# A helical minibinder on shikimate kinase

The starting design was a 75-residue, four-helix minibinder set against a shikimate kinase from Actinomycetota. Its structure, those of its variants and every outcome below were computed, so each statement about binding is a prediction with no measurement behind it.

Target sequence: MLTKIVLIGPPGAGKSSVGRALSKELSMPFIDSDSEVEKIAGKKISEIFVDDGEQIFRKMEVDVVSKLLTDFSGVIALGGGAPITVETQHKLESCDFPIVFIDVSISQAANRVGFNKDRPLLLINPRQQWLNLMNDRRPIYERLATEIVSSDNKKPAEVAKIISEKLKSKL

Starting binder: MSKVEKEVEKYMKIFSKYGASDKVLRLSKKEFLKFLEENKDNPSITEDEYIATFFEIFKKYLGNPDLFFKLLSKL

This is the structural model for those sequences.
């Protein structure tokens, strides 16, 4: 019986949109770990970073994710960096609920985040920055995932149906 | 000066709407304006290069690469 599904993946994969669609498809509640960190901190993640630094943010994130993995029944979308934190990797490796890596190609990520459109943005090379981030993270996402689903050329509802069908076929 | 600053203000309003804190935006703007002043007599720096420098300063203060790509997607 499915009680919990964790979504991981890079920026541009559509984790929250897919997670909301999957929540609707499976009639399960949805939660986003980044939103929970902001709720508990009482401020935006961007403010946590500048006030307290990344290390404190990652500690807050680990605590939030750990509680969601223990106590929340539903669809959980994790912030893109959450599975990269070693303590969170260990918790995900020890769980028995589905972990779905929502993959996306650079071309689709670029279209979704719009960083092909503005000439000044091209000067900072956001495509290469995204590729570098993904190259560092992909081995971790792939190792943690129990299922991998591409979001390329698919709407969130289509990705959610594919996930639902894959998880049902394993019951 | 004013065209570059107006364009940066436009981006900052979008970033504020979609999750950048006022503190990050103020720090980014302060450092960016310092860069403009230090280079006001430098004809080698194009308007696009000034704006790209703002994005790099903003990225530095934002600190979170996932949030950075999210905010870029709103432009």

Binder helix 4 lay across the target, with F69 among target P11, F115, P126, Q129, W130 and L133, and binder D66 reaching target G80, G81 and R137. Helix 3 followed the target stretch from R119 to I124. Helix 2 and the loop before it met target S46, E47, V50 and D51, while helix 1 approached target D118. Each variant was built on the baseline, the best design up to that point, and compared with it.

## Helices 3 and 4 and the loop before helix 2

D66L brought a large predicted loss. In helix 4, the aspartate had rested against target G80, hydrogen-bonded to the backbone of G81 and formed a salt bridge with R137. The leucine variant could not be placed reliably on the target. Leucine is similar in size but can neither accept a hydrogen bond nor balance an arginine, which suggested that this site called for the carboxylate.

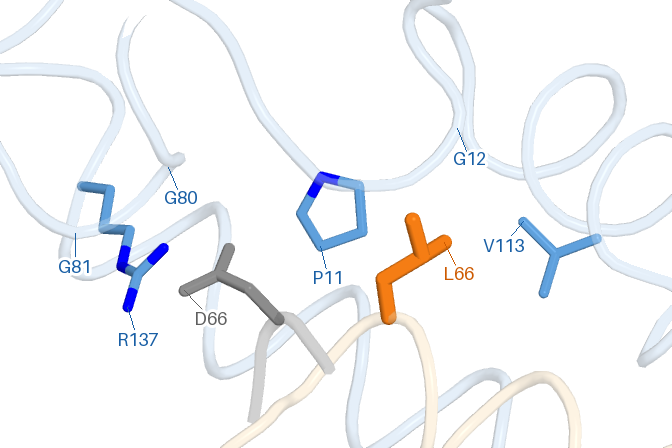
D66L near target G80, G81 and R137, with the old side chain in gray, the new one in orange and target residues in blue. Dashes in these pictures mark polar contacts in a single prediction; some don't hold up in repeat predictions, and the text doesn't count them.

With L62N, the modelled interface deteriorated. This helix 3 leucine had only grazed target S46 and F49, and the variant's binding mode was uncertain. Such marginal contacts did not explain the loss, though a polar asparagine may have weakened the binder's own hydrophobic packing.

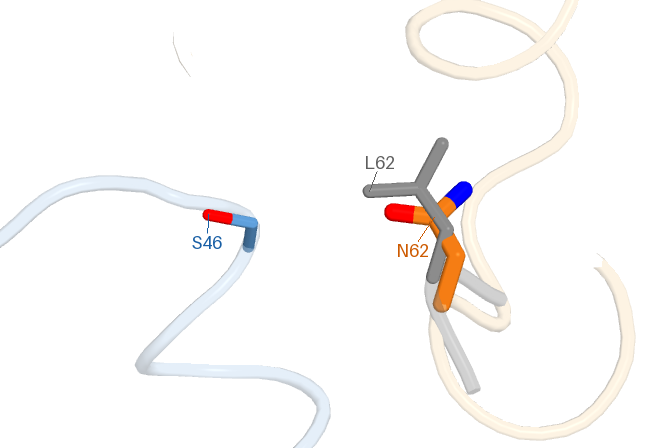
L62N beside target S46.

I51Y left predicted binding about where it was. The helix 3 isoleucine had leaned on target P120, whereas tyrosine found no consistent partner. That particular contact appeared dispensable, and the isoleucine stayed.

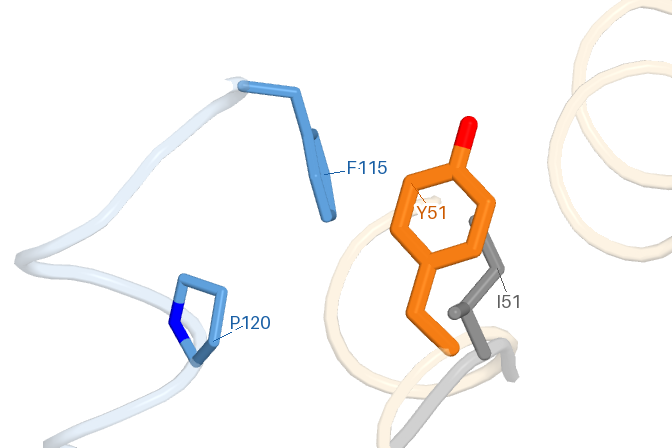
I51Y with target F115 and P120.

S21V produced a predicted loss. The loop serine had sat against target S46 and E47, with a backbone hydrogen bond to S46, and the valine variant had no dependable placement. Valine retains the backbone groups, so its branched, nonpolar side chain may have fitted poorly at this close, polar approach.

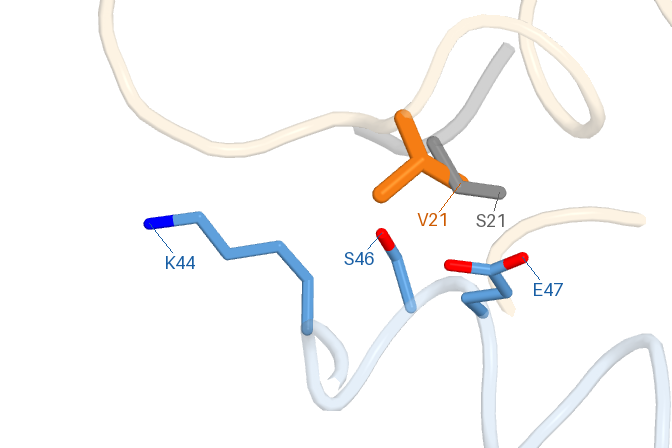
S21V near target K44, S46 and E47.

The modelled interface also deteriorated with F68I. The helix 4 phenylalanine had lightly touched target I124 and Q129, and with isoleucine the complex became uncertain. A shorter, branched side chain perhaps filled less of the space between helix 4 and the target.

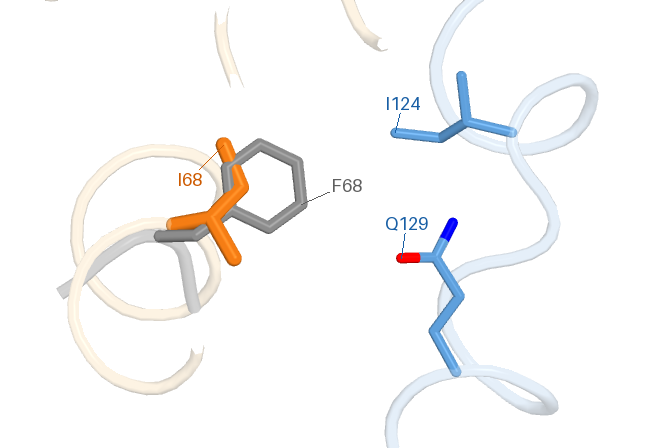
F68I with target I124 and Q129.

## Helix 3 and the binder's loops

F55L/E56I/N64F made no appreciable difference to predicted binding. In helix 3, leucine 55 kept target I124 but gave up the phenylalanine's contacts with P120 and L121, while isoleucine 56 met I124 as the glutamate had. In the following loop, phenylalanine 64 extended the asparagine's contact with target F49 to I45 and F57.

Elsewhere, binder S21 reached target K44 and binder A52 reached target P120. Binder D66 lost its bond to target G81, and binder L67 left target S46. Gains and losses may have cancelled, and none of these changes was kept.

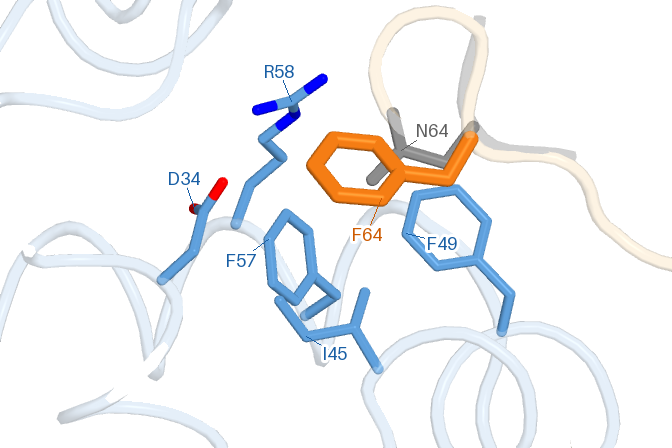
N64F among target I45, F49 and F57.

A large predicted loss followed E49P. The glutamate had scarcely reached target L123, yet the variant could not be positioned with confidence. Proline lacks the backbone hydrogen donor and restricts local geometry, so a disturbance of helix 3 seemed a likelier cause than the missing contact.

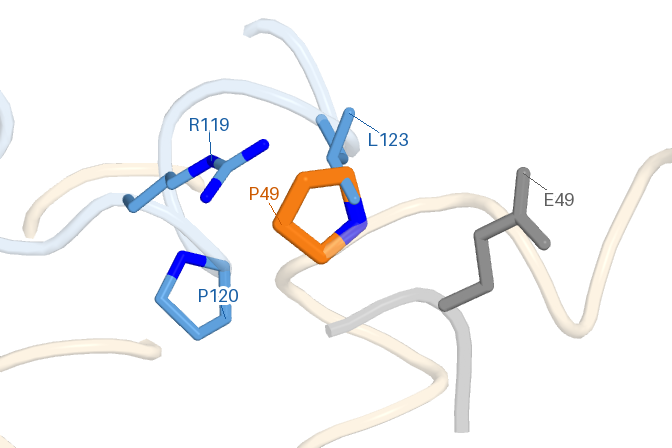
E49P, laid onto the earlier design's pose, near target R119, P120 and L123.

A20Y was essentially neutral. The loop alanine had brushed target K44 and S46, and the much larger tyrosine merely brushed S46. Binder L67 and L72 picked up target I45 and V113, respectively. Against that, binder G19 lost its backbone hydrogen bond to target S46, and binder V24 and F55 lost target V50 and I124. The starting design remained the baseline.

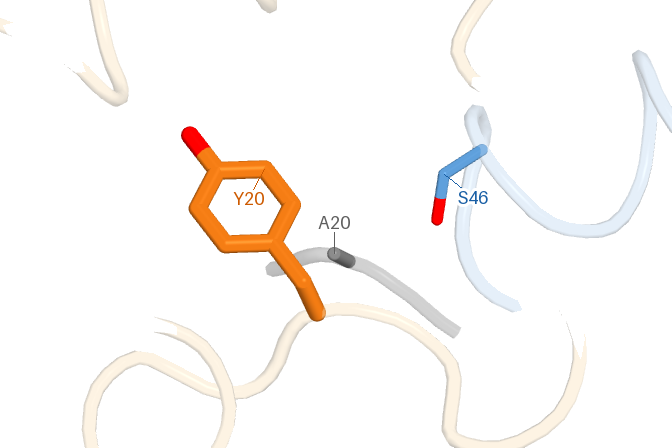
A20Y beside target S46.

## Around target I124, Q129 and the S46 helix

K59Q gave a predicted gain and became the baseline. Both lysine and glutamine at this helix 3 position hydrogen-bonded to target Q129, and binder L72 now also rested on target V113. A neutral amide may have been cheaper to shield from water than a charged amine, although the nearly unchanged contacts left the reason open.

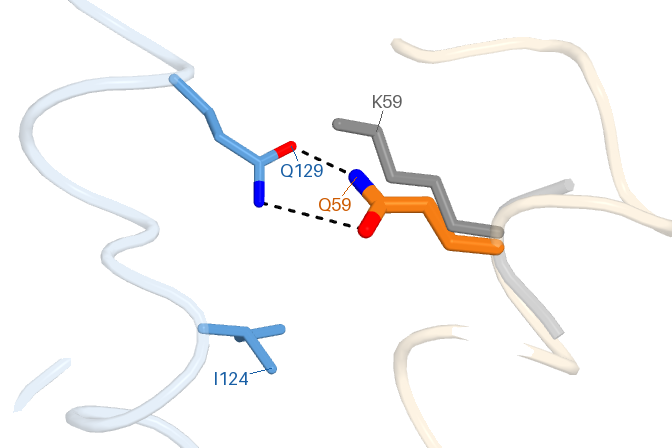
K59Q with target I124 and Q129.

Predicted binding held steady with A52R. Arginine lay against target L123, as the helix 3 alanine had, and found no charged partner. Binder D48 traded target P120 for L123, while binder E56 and L72 lost target I124 and V113. The longer side chain seemed tolerated without being useful, and was not adopted.

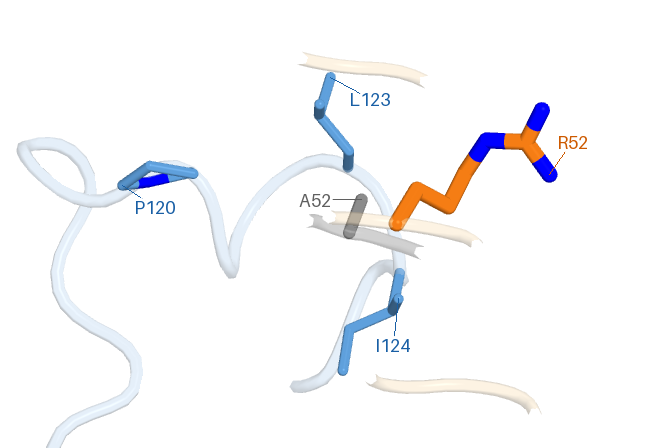
A52R near target P120, L123 and I124.

A20D likewise had little effect on the prediction and was set aside. Alanine had skimmed target S46, and aspartate skimmed both K44 and S46 without forming a salt bridge. Binder D48 gained packing against target R119, while binder G19 again lost its bond to target S46. Having accepted both a ring and a charge, position 20 looked peripheral.

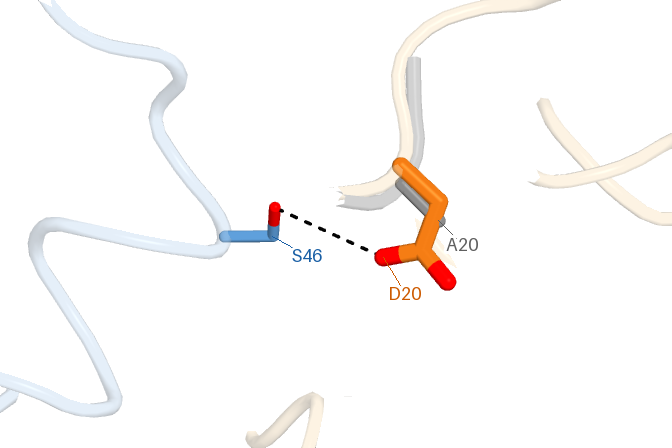
A20D beside target S46.

N64V brought neither a predicted gain nor a loss. Valine took over the loop asparagine's contact with target F49. Binder L27 gained target V50 and binder D66 gained target P11, while the bond from binder G19 to target S46 disappeared. Extra hydrophobicity here offered no evident advantage, so asparagine stayed.

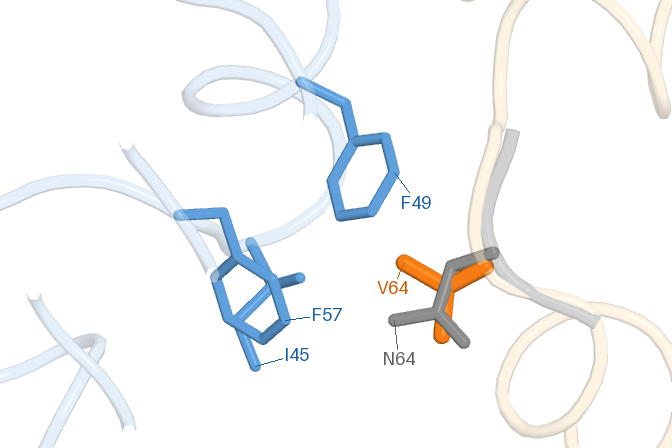
N64V facing target I45, F49 and F57.

The modelled interface improved with F68W. In the current baseline, phenylalanine sat against target I124. Tryptophan kept that contact, extended to target L121 and hydrogen-bonded to Q129. The indole offers both a broad nonpolar face and an NH donor, a plausible match for aliphatic side chains next to a glutamine, and one that isoleucine could not provide. The baseline now carried K59Q/F68W.

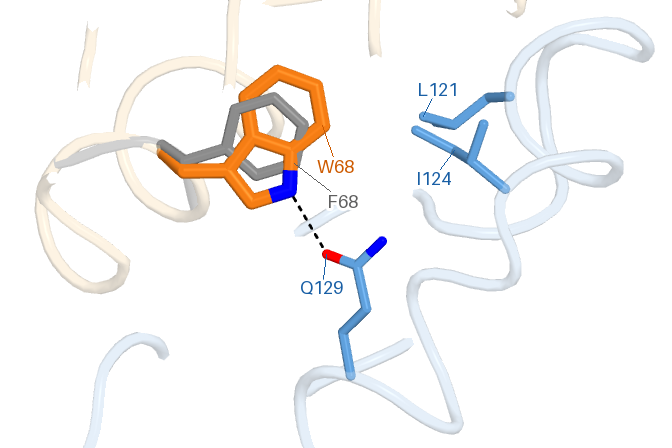
F68W with target L121, I124 and Q129.

## Helix 4 and its neighbours

A52F/L62V/P65R caused a large predicted loss, and the binder shifted on the target. Phenylalanine 52 met target L122 instead of the alanine's L123, while valine 62, like leucine, only grazed target S46 and F49. Arginine 65 kept the proline's contact with target L133 but put a positive charge near target R137.

Binder E7 gained a salt bridge with target R119. Binder S21 exchanged packing against target S46 for a hydrogen bond to it and a contact with K44. The bond from binder Y11 to target D118 went, as did the contact of binder D48 with target P120. Charge repulsion was a plausible contributor, but the changes could not be separated.

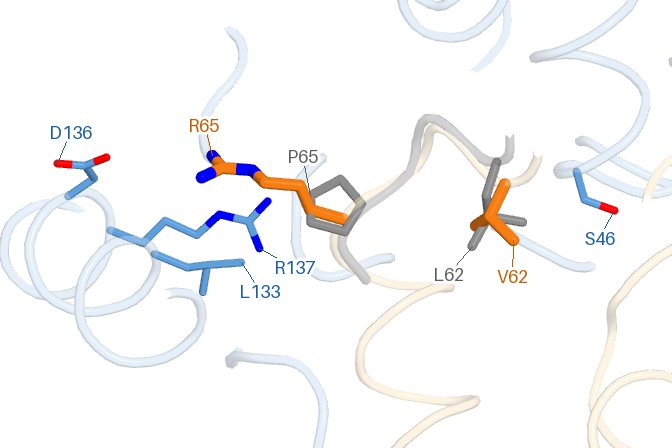
P65R and L62V with target S46, L133, D136 and R137.

With S21N/P65K/F69Y, the modelled interface deteriorated sharply, and no trustworthy arrangement emerged. Binder S21 had met target S46 and E47, binder P65 had met target L133, and binder F69 had nestled among target P11, F115, Q129, W130 and L133. Lysine could have been repelled by target R137, and the tyrosine hydroxyl may have been unwelcome in a mostly nonpolar pocket. The asparagine could also have contributed.

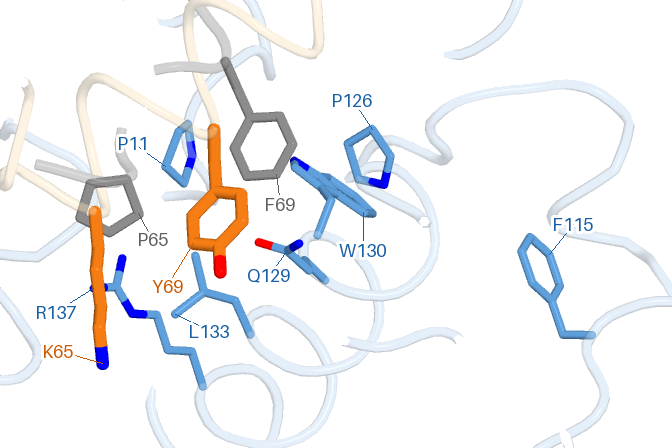
F69Y and P65K near target P11, F115, W130, L133 and R137.

K23M/F69T/L72Y was another large predicted loss, with no clear binding mode. In helix 2, lysine had touched target V50 and formed a salt bridge with D51, which methionine cannot do. Threonine would fill little of the phenylalanine's pocket, and tyrosine might crowd the leucine's place against target V113 and L121. Any of these could have mattered.

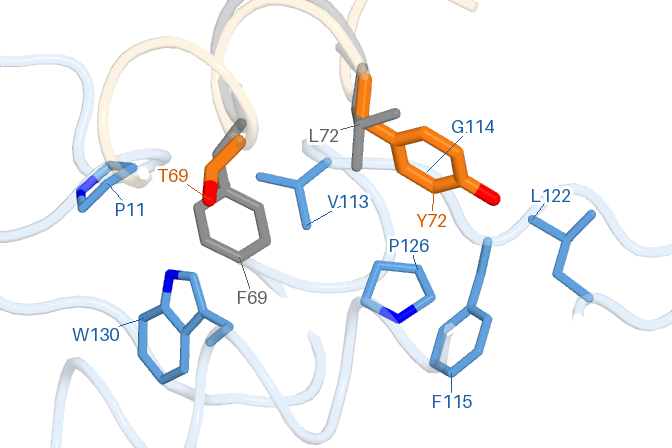
F69T and L72Y near target P11, V113, F115 and W130.

For W68T/F69N/L72Y, the predicted loss was again large and the placement unresolved. Small polar residues replaced the tryptophan that had met target L121, I124 and Q129 and the phenylalanine in the neighbouring pocket, while tyrosine replaced the leucine at target V113 and L121. Removing so much nonpolar surface from helix 4 probably hurt, though no single change was isolated. K59Q/F68W remained the baseline.

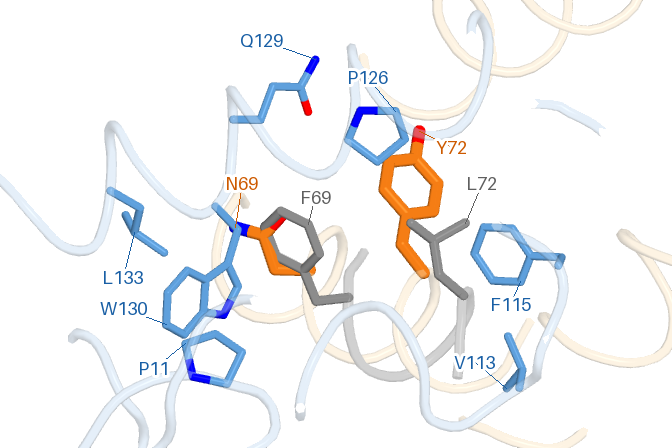
F69N and L72Y among target P11, V113, F115, W130 and L133.

## Helices 1 and 3

E7R/Y11D/E56I yielded a predicted gain and was kept. In helix 1, glutamate 7 had lacked a steady partner, whereas arginine formed a salt bridge with target D118. Aspartate 11 gave up the tyrosine's hydrogen bond to that same residue and made no lasting contact. Isoleucine 56 retained the glutamate's contact with target I124, now pairing two aliphatic side chains.

Binder A52 gained target P120, while binder D48 lost its salt bridge with target R119 and binder W68 lost target L121. The new charge pair and the nonpolar match may both have helped, but neither was tested alone, and E56I had earlier been part of a neutral variant.

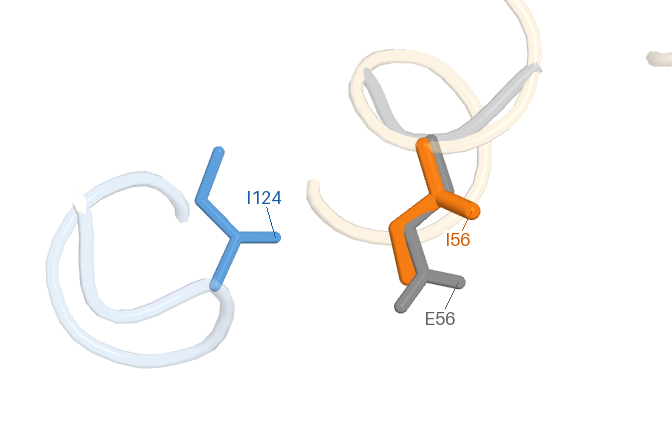
E56I beside target I124.

## The resulting design and the target's preferences

The best design overall carried E7R/Y11D/E56I/K59Q/F68W. It showed a large predicted gain over the start and a confidently modelled interface.

Final binder: MSKVEKRVEKDMKIFSKYGASDKVLRLSKKEFLKFLEENKDNPSITEDEYIATFFIIFQKYLGNPDLWFKLLSKL

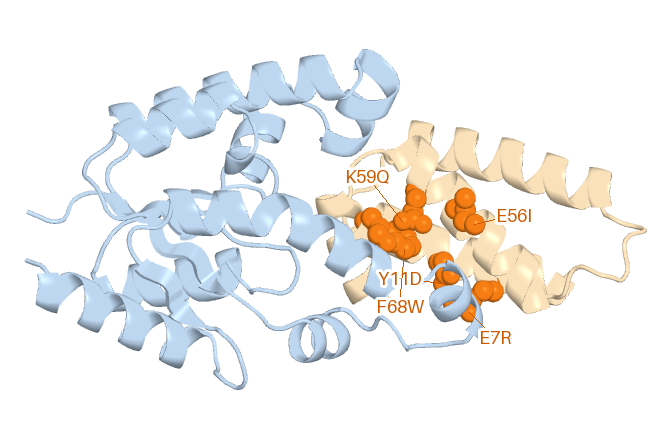
The whole final complex, with the target in pale blue, the binder in pale orange and side chains that differ from the start as orange spheres.

The predictions favored an interface centred on binder helix 4: aspartate at 66 for target G81 and R137, and tryptophan at 68 for target I124 and Q129. Phenylalanine at 69 filled the pocket around target F115, W130 and L133, with leucine at 72 against target V113 and L121, although these positions were only changed in combinations.

Along helix 3, the predictions favored glutamine over lysine at 59, facing target Q129, in a design that held nonpolar side chains at 55 and 56 against target I124. At the edges, serine at 21 suited target S46 and E47 better than valine. Positive residues at 7 and 23 paired with target D118 and D51, though their individual value was not established. Binder positions 20, 51, 52 and 64 accepted the single substitutions tried without predicted benefit.

The predictions argued against proline at 49, asparagine at 62, a nonpolar replacement for the carboxylate at 66 and a smaller aliphatic residue at 68. More tentatively, they discouraged positive charge at 65, near target R137, and polar replacements for the phenylalanine at 69.